# Antibody edits against a Nitrospira HTH protein

The target is a DNA binding HTH domain-containing protein from Nitrospira sp.

Target sequence: MMQLMNRQNAQLQQGKTRDASLEGYLEMKMGDFVKDMRNGSARNLHPILISAVERPLIASALRETQGNQIQAAELLGLNRNTLRKKIVDLHIPLKRTRSKTSRSA

Starting antibody Fv, numbered sequentially along each chain: VH: QVQLVQSGAEVKKPGSSVKVSCKASGDSIIFRYFSWVRQAPGQGLEWMGGINALYDVTNYAPKFQDTVTITADKSTNTVYMEMRSLRSEDTAVYYCASRGTLGSYSNYSRPWGQGTLVTVSS VL: QSALTQPASVSGSPGQSITISCTGTSSDDDLFVFVSWYQQHPGKAPKLMIFDVSKRPSGVSNRFSGSKSGNTASLTISGLQVEDEADYYCSSVDLEELIYVFGGGTKLTVL

Structure prediction before any mutation:
């Protein structure tokens, strides 16, 4: 997984020697985000950042499992009820995760 | 601890529009989901739609999707519901209600606004 | 008709227990994961009594309890009091569309 992410980053950043780990990539983006939010006088960065990361993670797991909540929960290491609460709270409608043929393109 | 205060009652003619405000205090609206719920005289509660202000994502009951627009103004901590093409059967009390999301540090309370009477008559 | 069916009215005497049912029209348990119950007195905004099927918010009497069995959620009020006379609504969320629904409401009369 980490090796695939590093290859994708290198391809997207053409000419750069950034062979970043997942942690290194996130540190860079989070540093920029924290700096921007401090200048904008935003507060409560922890819940904002955690939600911002968690939403695409859960949406991707649901798409990969075609909306199957049990399989998505297993993939994420969550119990089913916790996953359902996150679906509601992060606004991830299940209908958008069940059209597998259009997503596999 | 979270409180919702709505704008005052309105009298409207058929075919016009109305915009009801819902000002939140005690928490930022970006940590809360907001619903608009109406109740016609002598009738039950009817969910119209809602907004997650963090993601700026709205959802509507199919009945209202073409006539209702819900928006949020983070700078004033206020959520709005606008209903167009009003008919007499839209006479109702309109409530805003909110709940926290996983990113909210506020309690799990689900406060309701006091309600806004919208009367549609010719 | 509402996707959540409640009886139109129930009644009981002070000190008794009563139960209000809320039945979905689908056997899909995704609709019934997060059932909430609201109390509404005349002229007032609704008040949350039960969320997540069985949890009480702070300030709500332990006389109010919620449960779910299959496609039916229940609100039980024990030790019935005159001030419990109100309309009661169940509500849930459809995870497919992320839309909310209310039951048609139940008028509780305390005789």
């Amino acid at each position: 997984m980490m090796q695939l992410m590093n290859r994708q980053n290198a391809q997207l950043q053409q000419g750069k020697t950034r062979d970043a780990s997942l942690e290194g990539y996130l540190e860079m983006k989070m540093g920029d985000f924290v700096k921007d939010m401090r200048n904008g006088s935003a507060r409560n960065l922890h819940p904002i950042l955690i939600s911002a990361v968690e939403r695409p993670l859960i949406a991707s797991a649901l798409r990969e499992t075609q909306g199957n909540q049990i399989q998505a929960a297993e993939l994420l290491g969550l119990n089913r009820n916790t996953l359902r609460k996150k679906i509601v709270d992060l606004h991830i409608p299940l209908k958008r995760t069940r059209s597998k043929t259009s997503r596999s393109a | 601890q979270v409180q919702l205060v709505q704008s005052g009652a309105e009298v409207k003619k058929p075919g016009s529009s109305v915009k009801v405000s819902c000002k939140a205090s005690g928490d930022s609206i970006i940590f809360r989901y907001f619903s608009w719920v109406r109740q016609a005289p002598g009738q039950g509660l009817e969910w119209m739609g809602g907004i997650n202000a963090l993601y700026d994502v709205t959802n509507y009951a199919p009945k209202f999707q073409d006539t209702v627009t819900i928006t949020a103004d983070k700078s004033t901590n206020t959520v709005y519901m606008e209903m167009r093409s009003l008919r007499s059967e839209d006479t109702a009390v309109y409530y805003c209600a909110s709940r926290g999301t996983l990113g909210s540090y506020s309690n799990y309370s689900r406060p309701w606004g006091q309600g806004t009477l919208v009367t549609v008559s010719s | 008709q509402s996707a959540l069916t409640q009886p139109a009215s129930v009644s009981g005497s002070p000190g008794q227990s009563i139960t209000i049912s809320c039945t979905g029209t689908s056997s899909d348990d995704d609709l019934f994961v997060f059932v909430s119950w609201y109390q509404q007195h005349p002229g007032k905004a609704p008040k949350l009594m039960i969320f997540d099927v069985s949890k009480r918010p702070s300030g709500v009497s332990n006389r109010f309890s919620g449960s779910k069995s299959g496609n039916t959620a229940s609100l039980t009020i024990s030790g019935l009091q005159v001030e419990d006379e109100a309309d009661y609504y169940c509500s849930s969320v459809d995870l497919e569309e992320l839309i909310y629904v209310f039951g048609g409401g139940t008028k509780l009369t305390v005789l």

All structures and outcomes here are computed predictions, not measurements.

## The CDR3 loops

Does heavy Y105M help? In CDR-H3, the tyrosine hydrogen-bonds to target H46 and rests against P47.

Result: The candidate ranks level with the start, which remains the running best. Methionine makes no lasting contact, so the tyrosine's interactions seem dispensable.

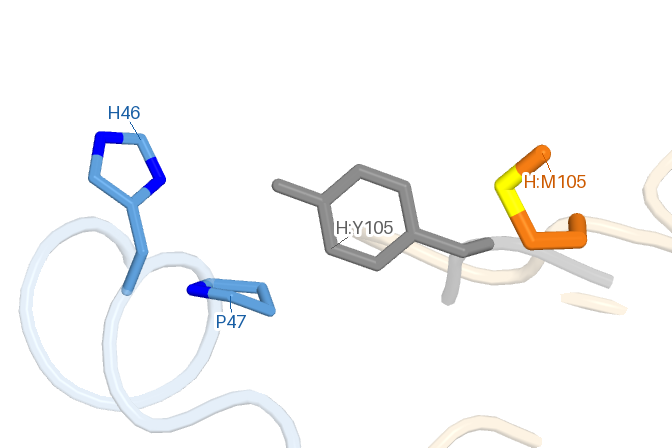
Heavy Y105M beside target H46 and P47, with the old side chain gray, the new one orange and target residues blue. The close-ups each come from a single predicted structure, whose polar contacts are dashed; the text goes by what most predictions agree on, which may be fewer bonds.

What does light L98V do? This CDR-L3 leucine sits against target V88, H91, I92 and P93.

Result: The rank is about unchanged, and leucine stays. Valine loses I92 but keeps the rest, suggesting that a smaller hydrophobic side chain suffices.

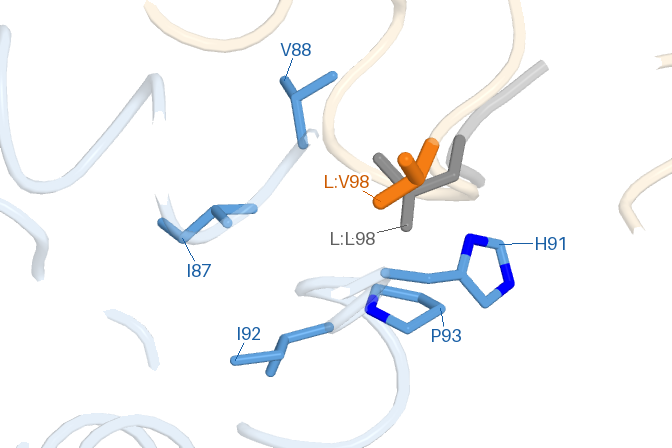
Light L98V with target I87, V88, H91, I92 and P93.

How does light E97R fare? The neighboring glutamate lies along target K95 and forms a salt bridge with it.

Result: It ranks lower. Arginine finds no stable partner, probably because it brings positive charge toward a lysine. Light E96 takes over the bridge, but backbone hydrogen bonds to target L94 and K95 are lost.

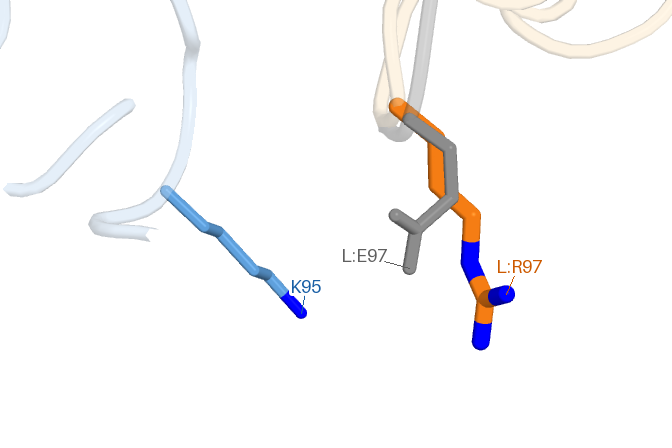
Light E97R near target K95.

What about light L98S, replacing the leucine that covers target V88 and H91 to P93?

Result: This ranks lower, and no reliable binding pose emerges. Serine is likely too small and polar for a patch that valine can still cover.

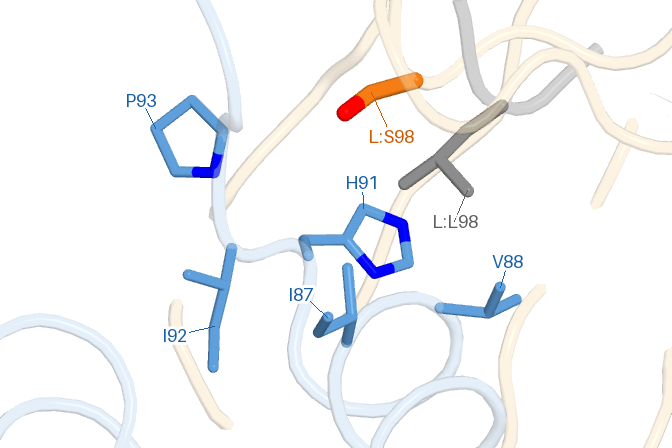
Light L98S with target I87, V88, H91, I92 and P93.

## CDR-H2 and the surrounding loops

What follows from heavy Y55F? The CDR-H2 tyrosine hydrogen-bonds to the backbone of target S51 and leans on R55 and L90.

Result: The candidate ranks higher and becomes the running best. Phenylalanine gives up the hydrogen bond but nestles against target S51, A52, R55 and L90, while heavy L54 gains contact with target I48. The site appears to favor a wholly nonpolar ring.

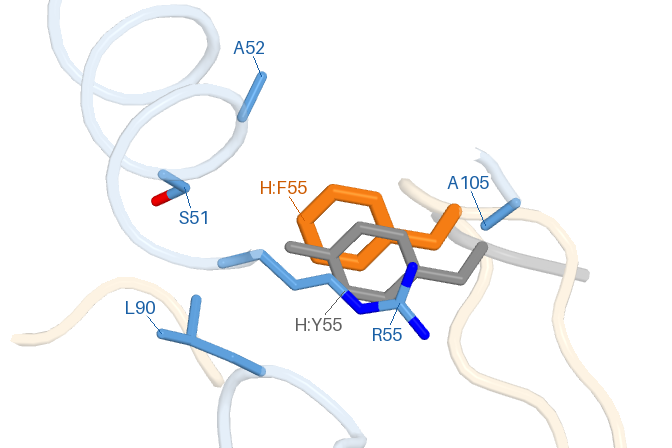
Heavy Y55F among target S51, A52, R55 and L90.

How does light D30T/L98Y compare? In CDR-L1, D30 hydrogen-bonds to target Q69 and pairs with R84; light L98 covers the patch around target V88.

Result: The pair ranks lower. Threonine only grazes R84. Tyrosine hydrogen-bonds to the backbone of target I87 and I92 but leaves V88 and P93, and light L95 loses hold of target L94. Either the lost charge or the added bulk could be responsible.

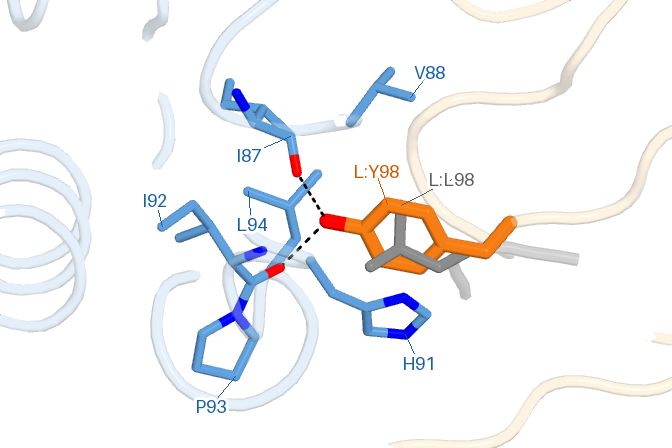
Light L98Y with target I87, V88 and H91 to L94.

What happens with heavy F31L and light Y100R? F31, in CDR-H1, touches target N44, while Y100, in CDR-L3, just brushes target V88.

Result: Together they rank lower, and neither is kept. Leucine reaches target N44 and I48, whereas arginine settles on nothing. Extra positive charge near an already basic surface may be the cost, though the edits are not separated.

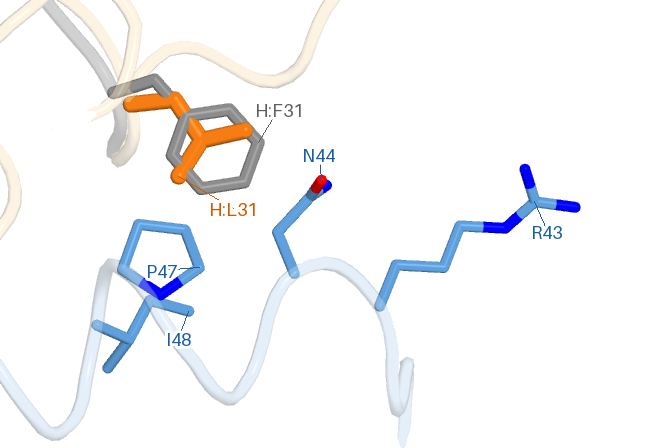
Heavy F31L beside target R43, N44, P47 and I48.

What is the effect of heavy L54G? This CDR-H2 leucine rests on target I48.

Result: The design ranks lower. Glycine has no side chain to cover I48, and may also loosen the loop.

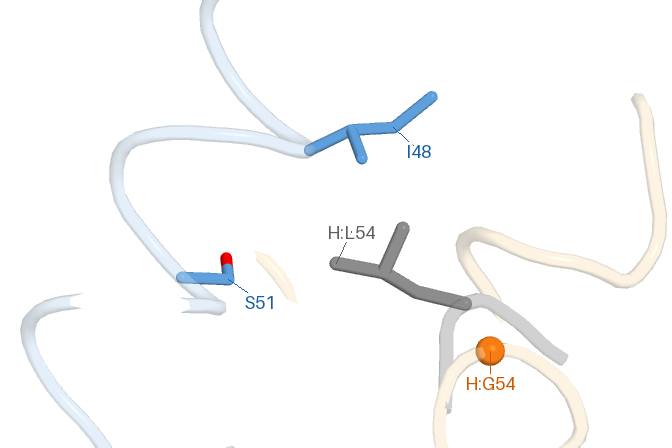
Heavy L54G near target I48 and S51.

## The heavy chain along the target's helices

Where does heavy R99L lead? The CDR-H3 arginine forms a salt bridge with target D89.

Result: It ranks far lower. Leucine makes no persistent contact, heavy T101 leaves target D89, and light L95 parts from target L94. The charge pair probably anchors more than its own loop.

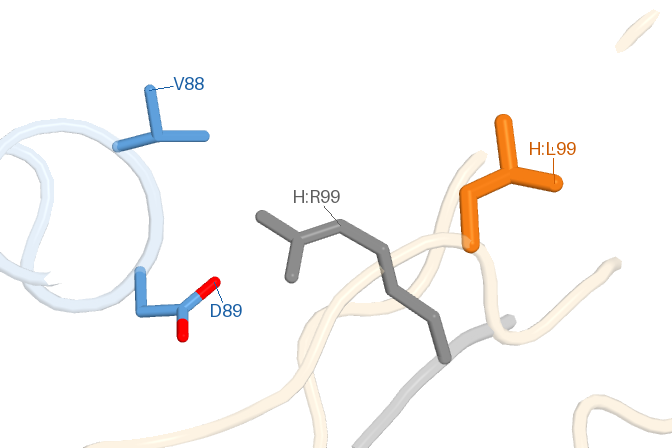
Heavy R99L near target V88 and D89.

What about heavy F55D with light E97Q? The phenylalanine lies against target S51, A52, R55 and L90, and the glutamate pairs with target K95.

Result: This candidate ranks far lower, and its pose shifts. Aspartate bridges to target R55 but abandons the nonpolar contacts, while glutamine lets go of K95. Both losses plausibly matter, and the new bridge does not make up for them.

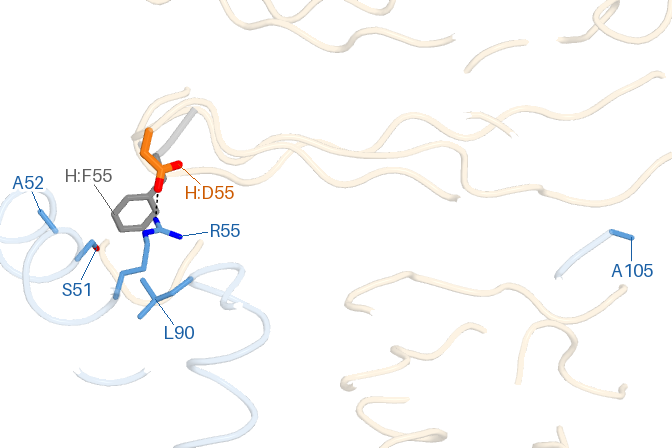
Heavy F55D among target S51, A52, R55 and L90.

How does heavy F31L/L102R perform? F31 touches target N44, and L102, in CDR-H3, only skims target P47 and S51.

Result: It ranks higher, and both edits enter the running best. Leucine spans target N44, P47 and I48. Arginine runs along P47 and I50, hydrogen-bonds to S51 and forms a salt bridge with E54. Its long chain and charged tip seem well matched to this helix, though neither edit is tested alone.

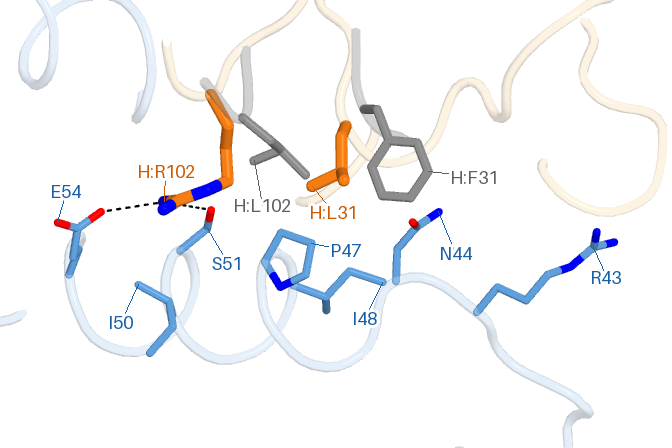
Heavy F31L/L102R with target N44, P47, I48, I50, S51 and E54.

What comes of heavy I30V/R99L? I30, in CDR-H1, contacts target I48, and R99 pairs with target D89.

Result: The combination ranks far lower. Valine keeps I48, but the D89 salt bridge disappears, as does the one from heavy R102 to target E54. New hydrogen bonds from heavy T101 to D89 do not compensate. R99L is the likely cause, given its similar effect alone.

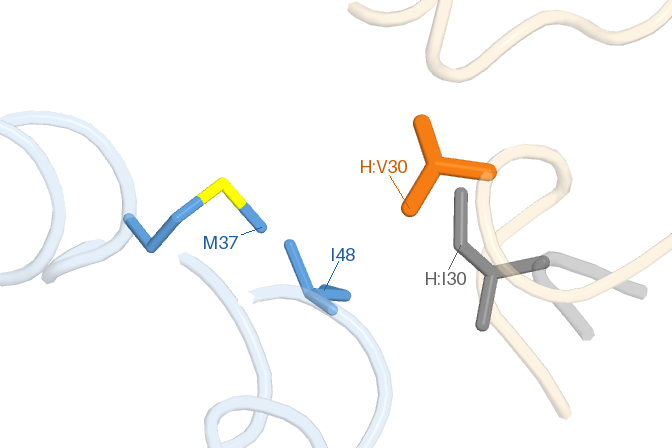
Heavy I30V near target M37 and I48.

What does heavy L31T change? The leucine lies across target N44, P47 and I48.

Result: The edit ranks lower. Threonine retains only P47, probably being too short and polar to cover the same surface.

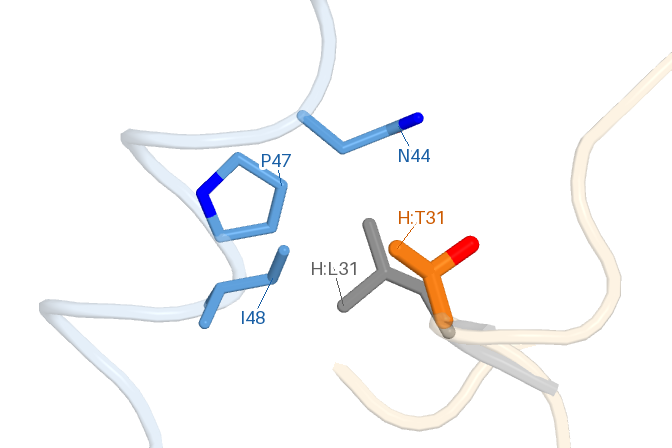
Heavy L31T with target N44, P47 and I48.

## CDR-L3 and CDR-H2

How do heavy T58S and light L95M fare? T58, in CDR-H2, grazes target H91. L95, in CDR-L3, sits against target R84, I87 and L94, sharing a backbone hydrogen bond with L94.

Result: They rank lower. Serine still grazes H91, while methionine keeps R84 and I87 but trades L94 for V88. Light L95 and E96 both lose their backbone bonds to target L94, a likely cost, though T58S cannot be excluded.

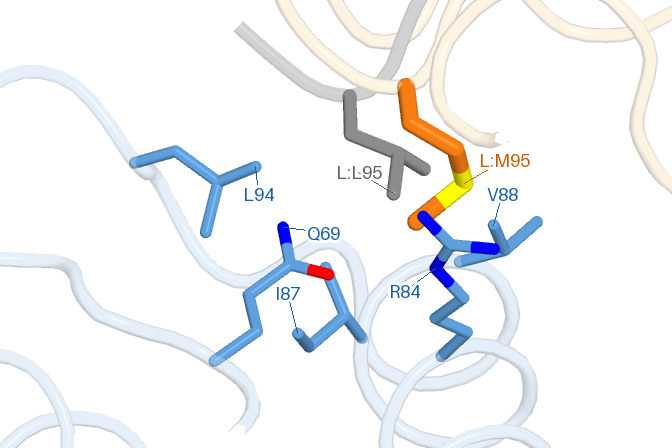
Light L95M with target Q69, R84, I87, V88 and L94.

What about light L95W/Y100Q? The leucine fits against target R84, I87 and L94, and the tyrosine lightly touches target V88.

Result: The candidate ranks far lower, with a shifted pose. Tryptophan contacts target Q69 and L94, glutamine holds nothing, and light D29 loses its bridges to target R80 and R84. The large ring may not fit, but losing the tyrosine could also contribute.

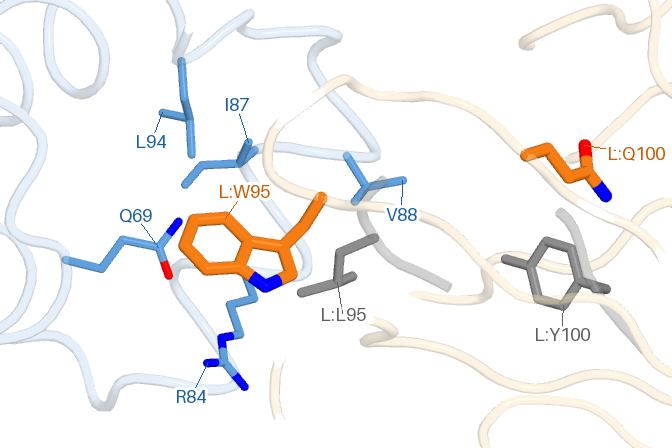
Light L95W/Y100Q with target Q69, R84, I87, V88 and L94.

What does heavy F55L do? The ring contacts target S51, A52, R55 and L90.

Result: It ranks lower. Leucine keeps R55 and L90 but misses S51 and A52, and heavy I30 and L31 slip off target I48. A broad ring apparently fills this site better than a branched chain.

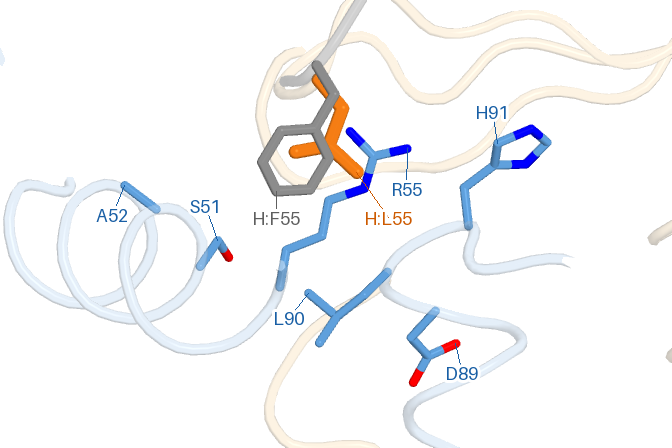
Heavy F55L with target S51, A52, R55 and D89 to H91.

## What the target wants

The overall best carries heavy F31L/Y55F/L102R and ranks far higher than the start, with moderate confidence in its predicted interface.

Its sequence: VH: QVQLVQSGAEVKKPGSSVKVSCKASGDSIILRYFSWVRQAPGQGLEWMGGINALFDVTNYAPKFQDTVTITADKSTNTVYMEMRSLRSEDTAVYYCASRGTRGSYSNYSRPWGQGTLVTVSS VL: QSALTQPASVSGSPGQSITISCTGTSSDDDLFVFVSWYQQHPGKAPKLMIFDVSKRPSGVSNRFSGSKSGNTASLTISGLQVEDEADYYCSSVDLEELIYVFGGGTKLTVL

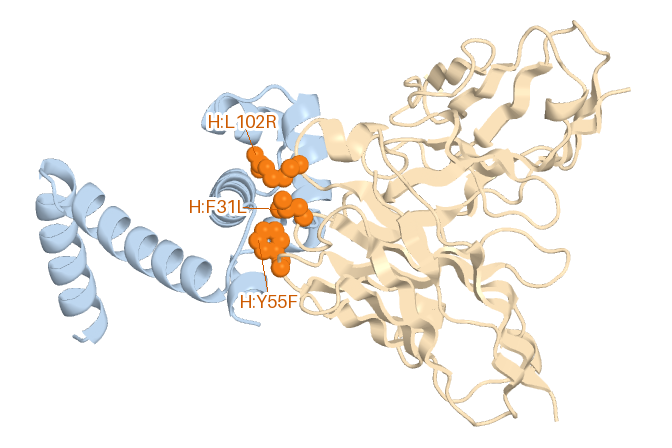
The final complex, with the target pale blue, the binder pale orange and side chains that differ from the start as orange spheres.

On the heavy chain, the predictions favor arginine at 99 for target D89, and phenylalanine at 55 between target A52 and L90. They favor leucines at heavy 31 and 54 to cover target I48 and, alongside heavy L31, arginine at heavy 102 to reach target S51 and E54.

On the light chain, they favor an acid at 97 facing target K95 and leucine or valine at 98 against target V88 and P93. Less certainly, they support keeping light D29 and D30 by target R80 and R84, and light L95, whose backbone pairs with target L94.

The predictions disfavor removing the salt bridge to target D89, placing positive charge near target K95, and putting small or polar residues on the hydrophobic patches. Added bulk at light 95 or 98 also looks risky, although it appears only in combined edits.